The target was bile acid 7-alpha dehydratase from Gammaproteobacteria, or possibly one domain of it. Its binding site spanned strands, loops and a helical stretch, mixing nonpolar patches with charged side chains.

Target sequence: MNLEQRIARLEALEDIRQLKHRYLNACDLKQVEVIADCFAEGEVLIDYGPLGIFRERDSFVALYRELACHARVIDLHHGANPEIEVLSEDQAQGRWALWYFNVDGESGATRQLGGFYQDRYQRIAGQWKIIATCFTAHSQVARP

Starting minibinder, 85 residues: SSKKQNLLIDIAMFLQFYLWMDPELDEEEDDGEIDEDDEDGMYAEAAAVLRRLEAASARGESAVEEGRRLRRLLTILLARVAARG

All structures and binding effects described here were computed, not measured.

In the starting model, binder helix 1 ran from target H70 and R72 toward R111 and Q140, the following loop lay against target P50, and helix 3 reached target P50, L63, E66 and L67. Each mutant was compared with the parent sequence, the best design up to that point.

## Mutant 1: I9E

By prediction, I9E left the binder holding the target far less tightly. I9, in helix 1, had rested against target H70 and V73, whereas the glutamate mutant could not be placed reliably on the target. The cost of partly burying a charge was a likely cause.

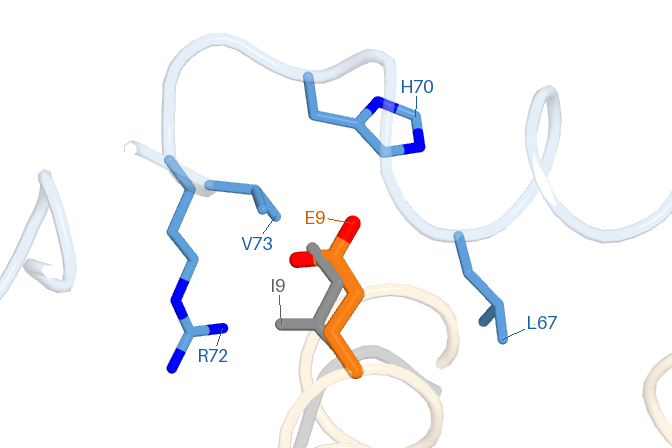
I9E is shown with the old side chain in gray, the new one in orange and target L67, H70, R72 and V73 in blue. Here and below, any dashes link polar atoms that lie close in one sampled model; the text counts only contacts that most of the models share.

## Mutant 2: F17N

Set against the parent sequence, F17N was predicted to bind about the same. The helix 1 phenylalanine had touched target R111, Q112 and Q140. Asparagine kept the R111 contact and the backbone hydrogen bond to Q140, suggesting that the ring was dispensable in this background. The replacement was not retained.

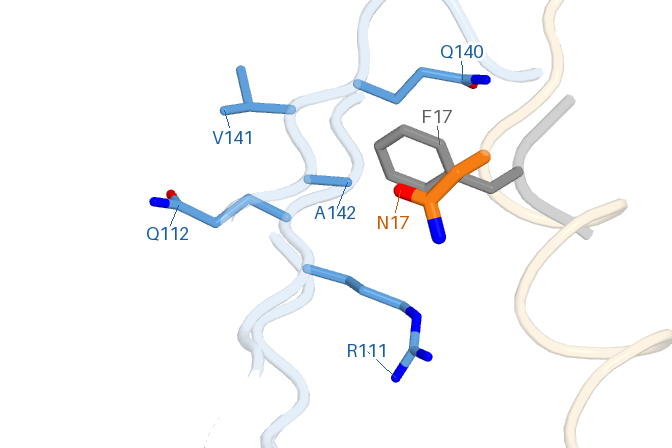
F17N is shown beside target R111, Q112 and Q140.

## Mutant 3: Q5N+M13D+W20F

As for Q5N+M13D+W20F, it did not appreciably change predicted binding. In helix 1, N5 still hydrogen-bonded to target E66 but lay against L67 instead of H70, and D13 added a salt bridge to target R111. In the loop, F20 touched target Q140 instead of the tryptophan's partners P50, F135 and A137. Gains may have offset losses in the repositioned binder, and the parent sequence stood.

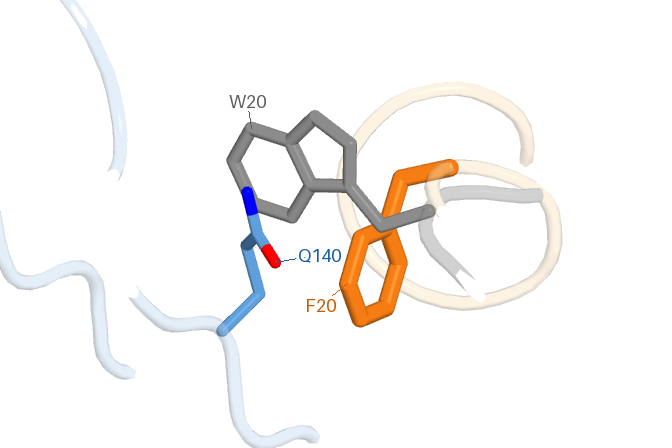
W20F is shown near target Q140, with the old binder superimposed on the new pose.

## Mutant 4: A12K+M13G+A82L

When A12K+M13G+A82L was introduced, the modelled complex was about as tight as before. In helix 1, K12 lay against target L51 and L67, which alanine had only grazed, while G13 traded side-chain contact with target R111 for a backbone hydrogen bond. In helix 3, L82 newly reached target A62. Glycine's tendency to loosen helices may have cancelled any packing gain, and the set was not kept.

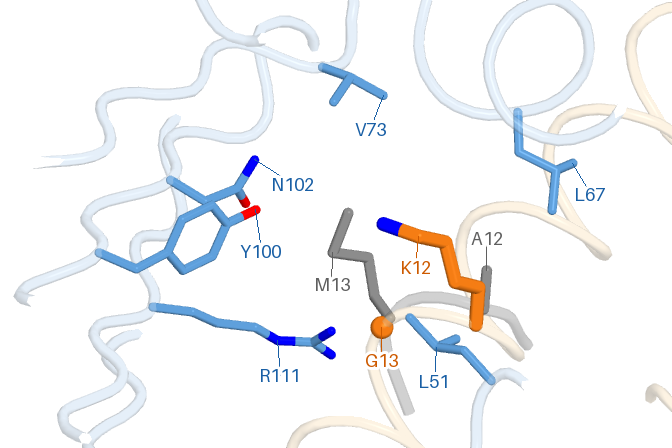
M13G and A12K are shown among target L51, L67, V73 and R111.

## Mutant 5: M13L

The computed verdict on M13L was essentially unchanged binding. Leucine rested against target R111 as methionine had, so either nonpolar chain apparently suited the arginine's hydrocarbon stem. M13 stayed.

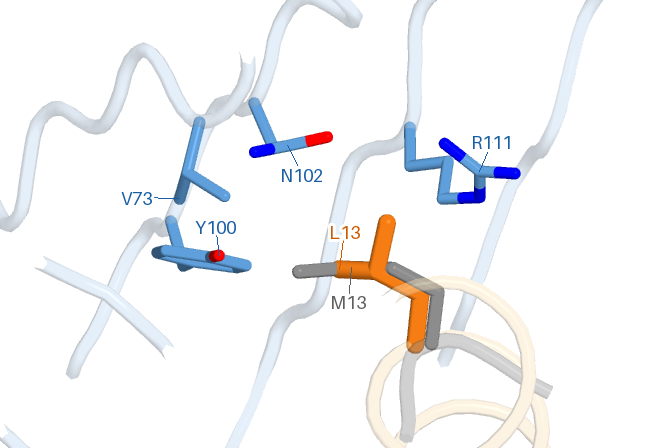
M13L is shown with target V73, Y100, N102 and R111.

## Mutant 6: D26Y

D26Y was predicted to leave the binder holding the target more tightly. The loop aspartate had made no lasting target contact, whereas tyrosine lay against target G49 and P50. Aromatic rings stack well on proline and on the exposed backbone of glycine, which plausibly explained the gain. Binder L15 also reached P50, and Y18 gained a backbone hydrogen bond to target Q140. This mutant became the parent sequence.

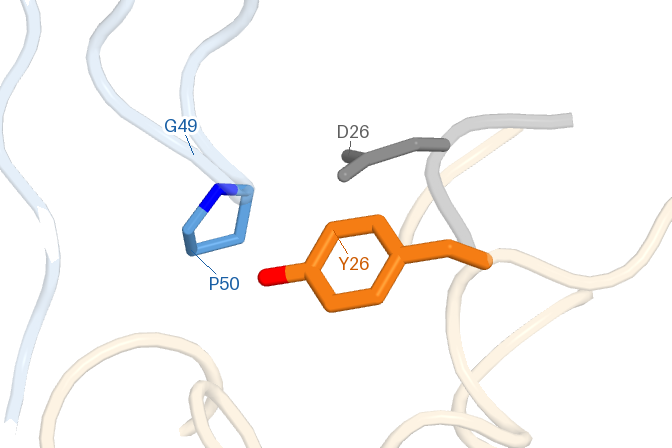
D26Y is shown beside target G49 and P50.

## Mutant 7: A12V+F17W+A82W

Compared with the parent sequence, A12V+F17W+A82W was predicted to bind far more weakly. A12 had touched target L67, F17 had sat among target Y100, R111, Q112 and L113, and A82 had grazed target A62. No dependable model of the mutant complex emerged. Crowding by the larger side chains was possible, but no single replacement could be blamed.

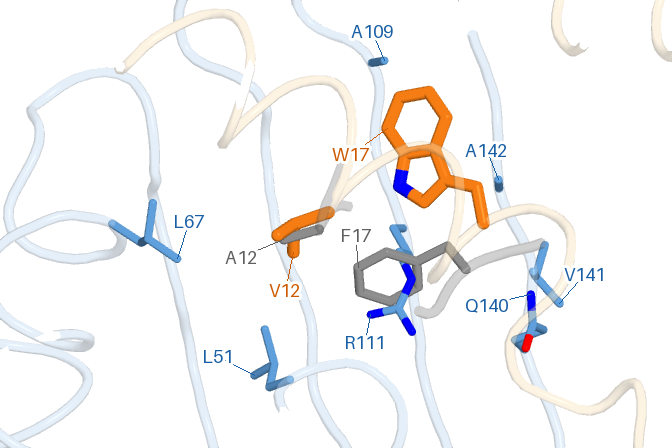
F17W and A12V are shown with target L51, L67, R111 and Q140.

## Mutant 8: Q16M

Q16M, for its part, helped predicted binding. The helix 1 glutamine had touched target L51, and methionine kept that contact while also reaching Y100. A flexible nonpolar chain probably matched these leucine and tyrosine surfaces better than an amide did. The replacement was carried forward.

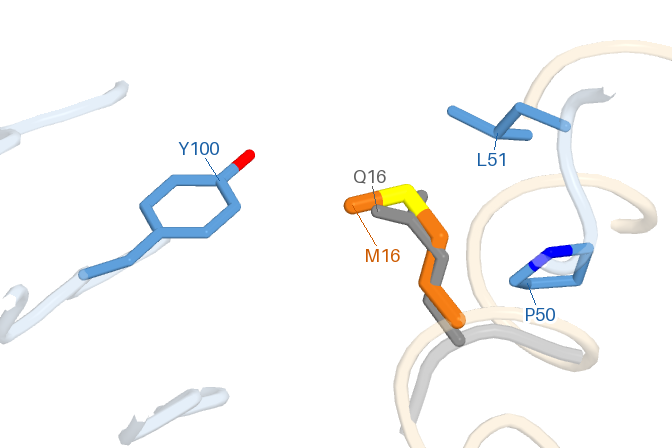
Q16M is shown with target P50, L51 and Y100.

## Mutant 9: L19I

With L19I introduced, the modelled complex was weaker. Both side chains, at the end of helix 1, only brushed target Q140, so direct contacts did not explain the result. Elsewhere, binder R71 lost its hydrogen bond to the backbone of target P50, and a backbone hydrogen bond to Q140 passed from binder Y18 to M16, suggesting a shift in seating. L19 was kept.

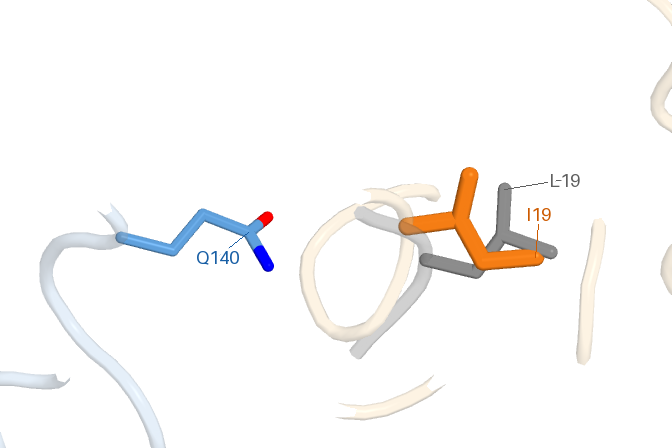
L19I is shown near target Q140.

## Mutant 10: M21G+V49L+R71K

The verdict on M21G+V49L+R71K was reduced predicted binding. Loop residue M21 had lain along target A137, H138, S139 and Q140, a strand that glycine scarcely reached. In helix 3, K71 still touched target P50 but lacked arginine's hydrogen bonds to the G49 and P50 backbone. Binder position 49, in helix 2, stayed off the interface. Either loss could have accounted for the decline, and the set was dropped.

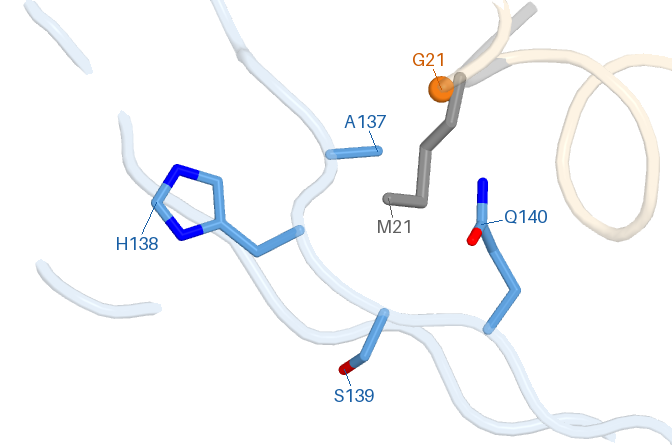
M21G is shown alongside target A137, H138, S139 and Q140.

## Mutant 11: S2K+M16K+A82I

In the prediction, S2K+M16K+A82I left the binder more tightly bound. K16 preserved methionine's contacts with target L51 and Y100 and added a hydrogen bond to Y100, as a long hydrocarbon chain with an amine tip can. I82 settled against target A62 and L63, where alanine had only skimmed A62. At the start of helix 1, K2 gave up serine's marginal contact with target H70. Positions 16 and 82 were the likelier contributors, although neither was isolated. All three replacements entered the parent sequence.

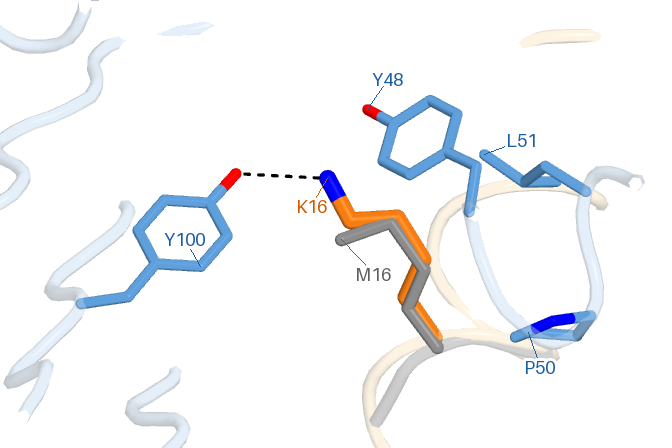
M16K is shown with target Y48, P50, L51 and Y100.

## Mutant 12: R71P

Relative to the parent sequence, R71P was predicted to bind far more weakly. Arginine had lain against target P50 and hydrogen-bonded to the G49 and P50 backbone, whereas proline only grazed P50. Proline cannot donate such bonds and may also have distorted helix 3, consistent with binder I82 losing contact with target L63.

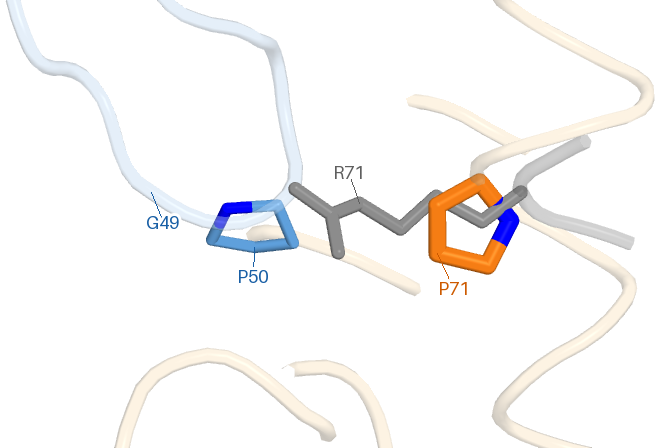
R71P is shown beside target G49 and P50.

## Mutant 13: Q5I+M21G+Y26E

As for Q5I+M21G+Y26E, it hurt predicted binding. I5 still touched target H70 but lost glutamine's hydrogen bond to it, G21 largely withdrew from the target strand at A137 to Q140, and E26 lacked tyrosine's contacts with target G49 and P50. The result fitted the earlier preference for a ring over an acid at position 26, though the effects could not be separated.

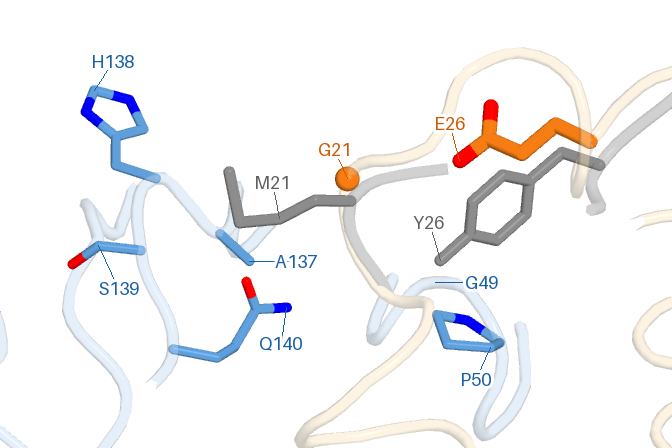
M21G and Y26E are shown with target G49, P50 and A137 to Q140.

## Mutant 14: L15F+L19Y+L74N

When L15F+L19Y+L74N was introduced, the modelled complex was far weaker. In helix 1, F15 kept leucine's contact with target P50, and position 19 grazed target P50 instead of Q140. In helix 3, N74 lost a faint contact with target L51. These small changes did not explain so large a decline. Binder A12, W20 and L25 also lost contacts, so the binder's own packing may have been disturbed.

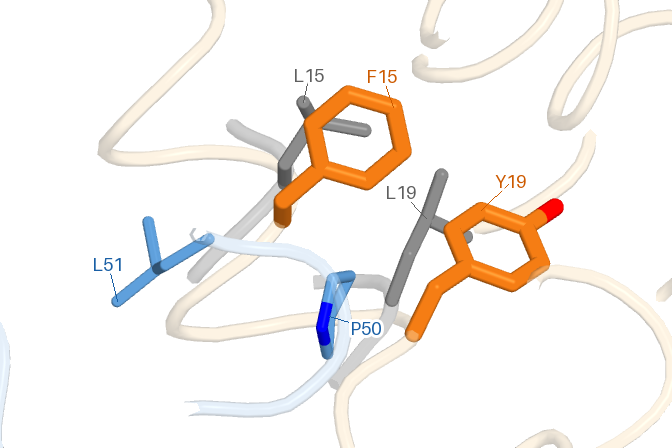
L15F and L19Y are shown near target P50 and L51.

## Mutant 15: A12I

For A12I, the computed verdict was reduced binding. Alanine had touched target L51 and L67, but isoleucine retained only L51, and binder K16 lost its packing against target L51 and Y100. Lysine had been tolerated here and valine had appeared in a much poorer mutant, both alongside other replacements, so branching near the backbone may have mattered more than size.

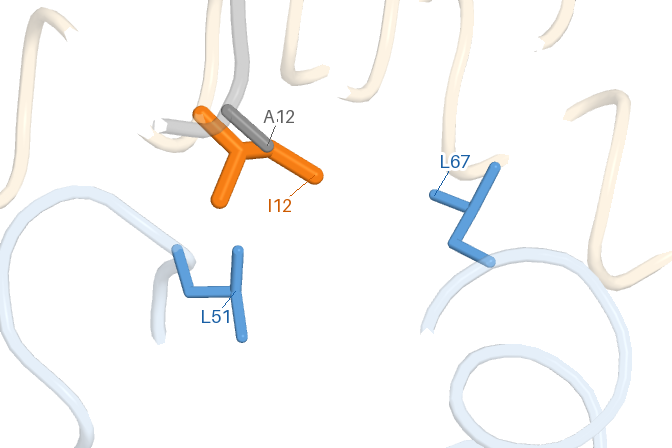
A12I is shown with target L51 and L67.

## Mutant 16: W20P

W20P was predicted to leave the binder far less tightly bound. The loop tryptophan had nestled among target Y48, G49, P50, L113, F135 and A137, whereas proline only skimmed A137 and Q140. Phenylalanine had been tolerated in an earlier combination, so the loss of any large aromatic group, proline's backbone constraint, or both probably caused the decline. W20 was kept.

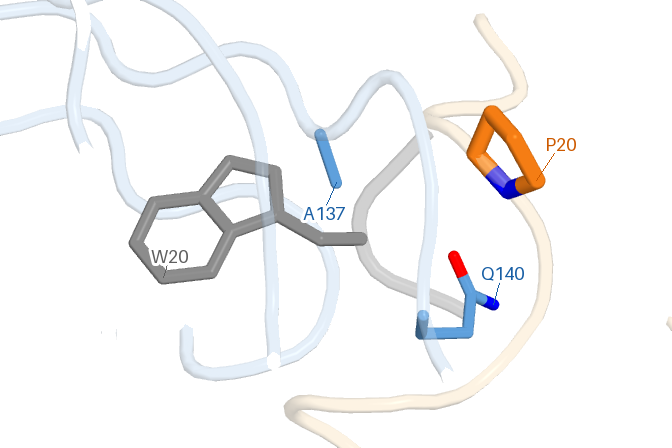
W20P is shown near target A137 and Q140, with the old binder superimposed on the new pose.

The best design overall was mutant 11, which carried S2K+Q16K+D26Y+A82I relative to the start. It was predicted to bind far more tightly than the starting design, and its interface was modelled with confidence.

Final sequence: SKKKQNLLIDIAMFLKFYLWMDPELYEEEDDGEIDEDDEDGMYAEAAAVLRRLEAASARGESAVEEGRRLRRLLTILLARVIARG

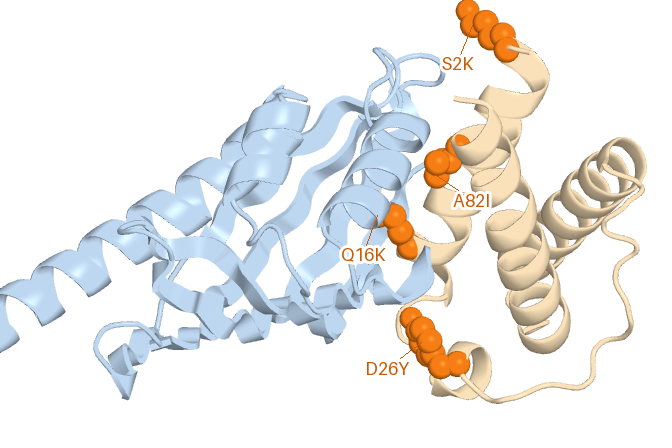
The whole final complex is shown with the target in pale blue, the binder in pale orange and side chains that differ from the start as orange spheres.

Along binder helix 1, the predictions favored nonpolar I9 near target H70, small A12 against target L51 and L67, and a long, flexible side chain at position 16, methionine or lysine, reaching target Y100. Around target G49 and P50, they favored aromatic residues at binder positions 20 and 26, with R71 bonding to the target backbone. Nonpolar packing by binder M21 and I82 also appeared helpful, though only in combined replacements, while positions 13 and 17 tolerated some change. The predictions disfavored an acid at position 9, isoleucine at 12 or 19, proline at 20 or 71, and the combinations A12V+F17W+A82W and L15F+L19Y+L74N.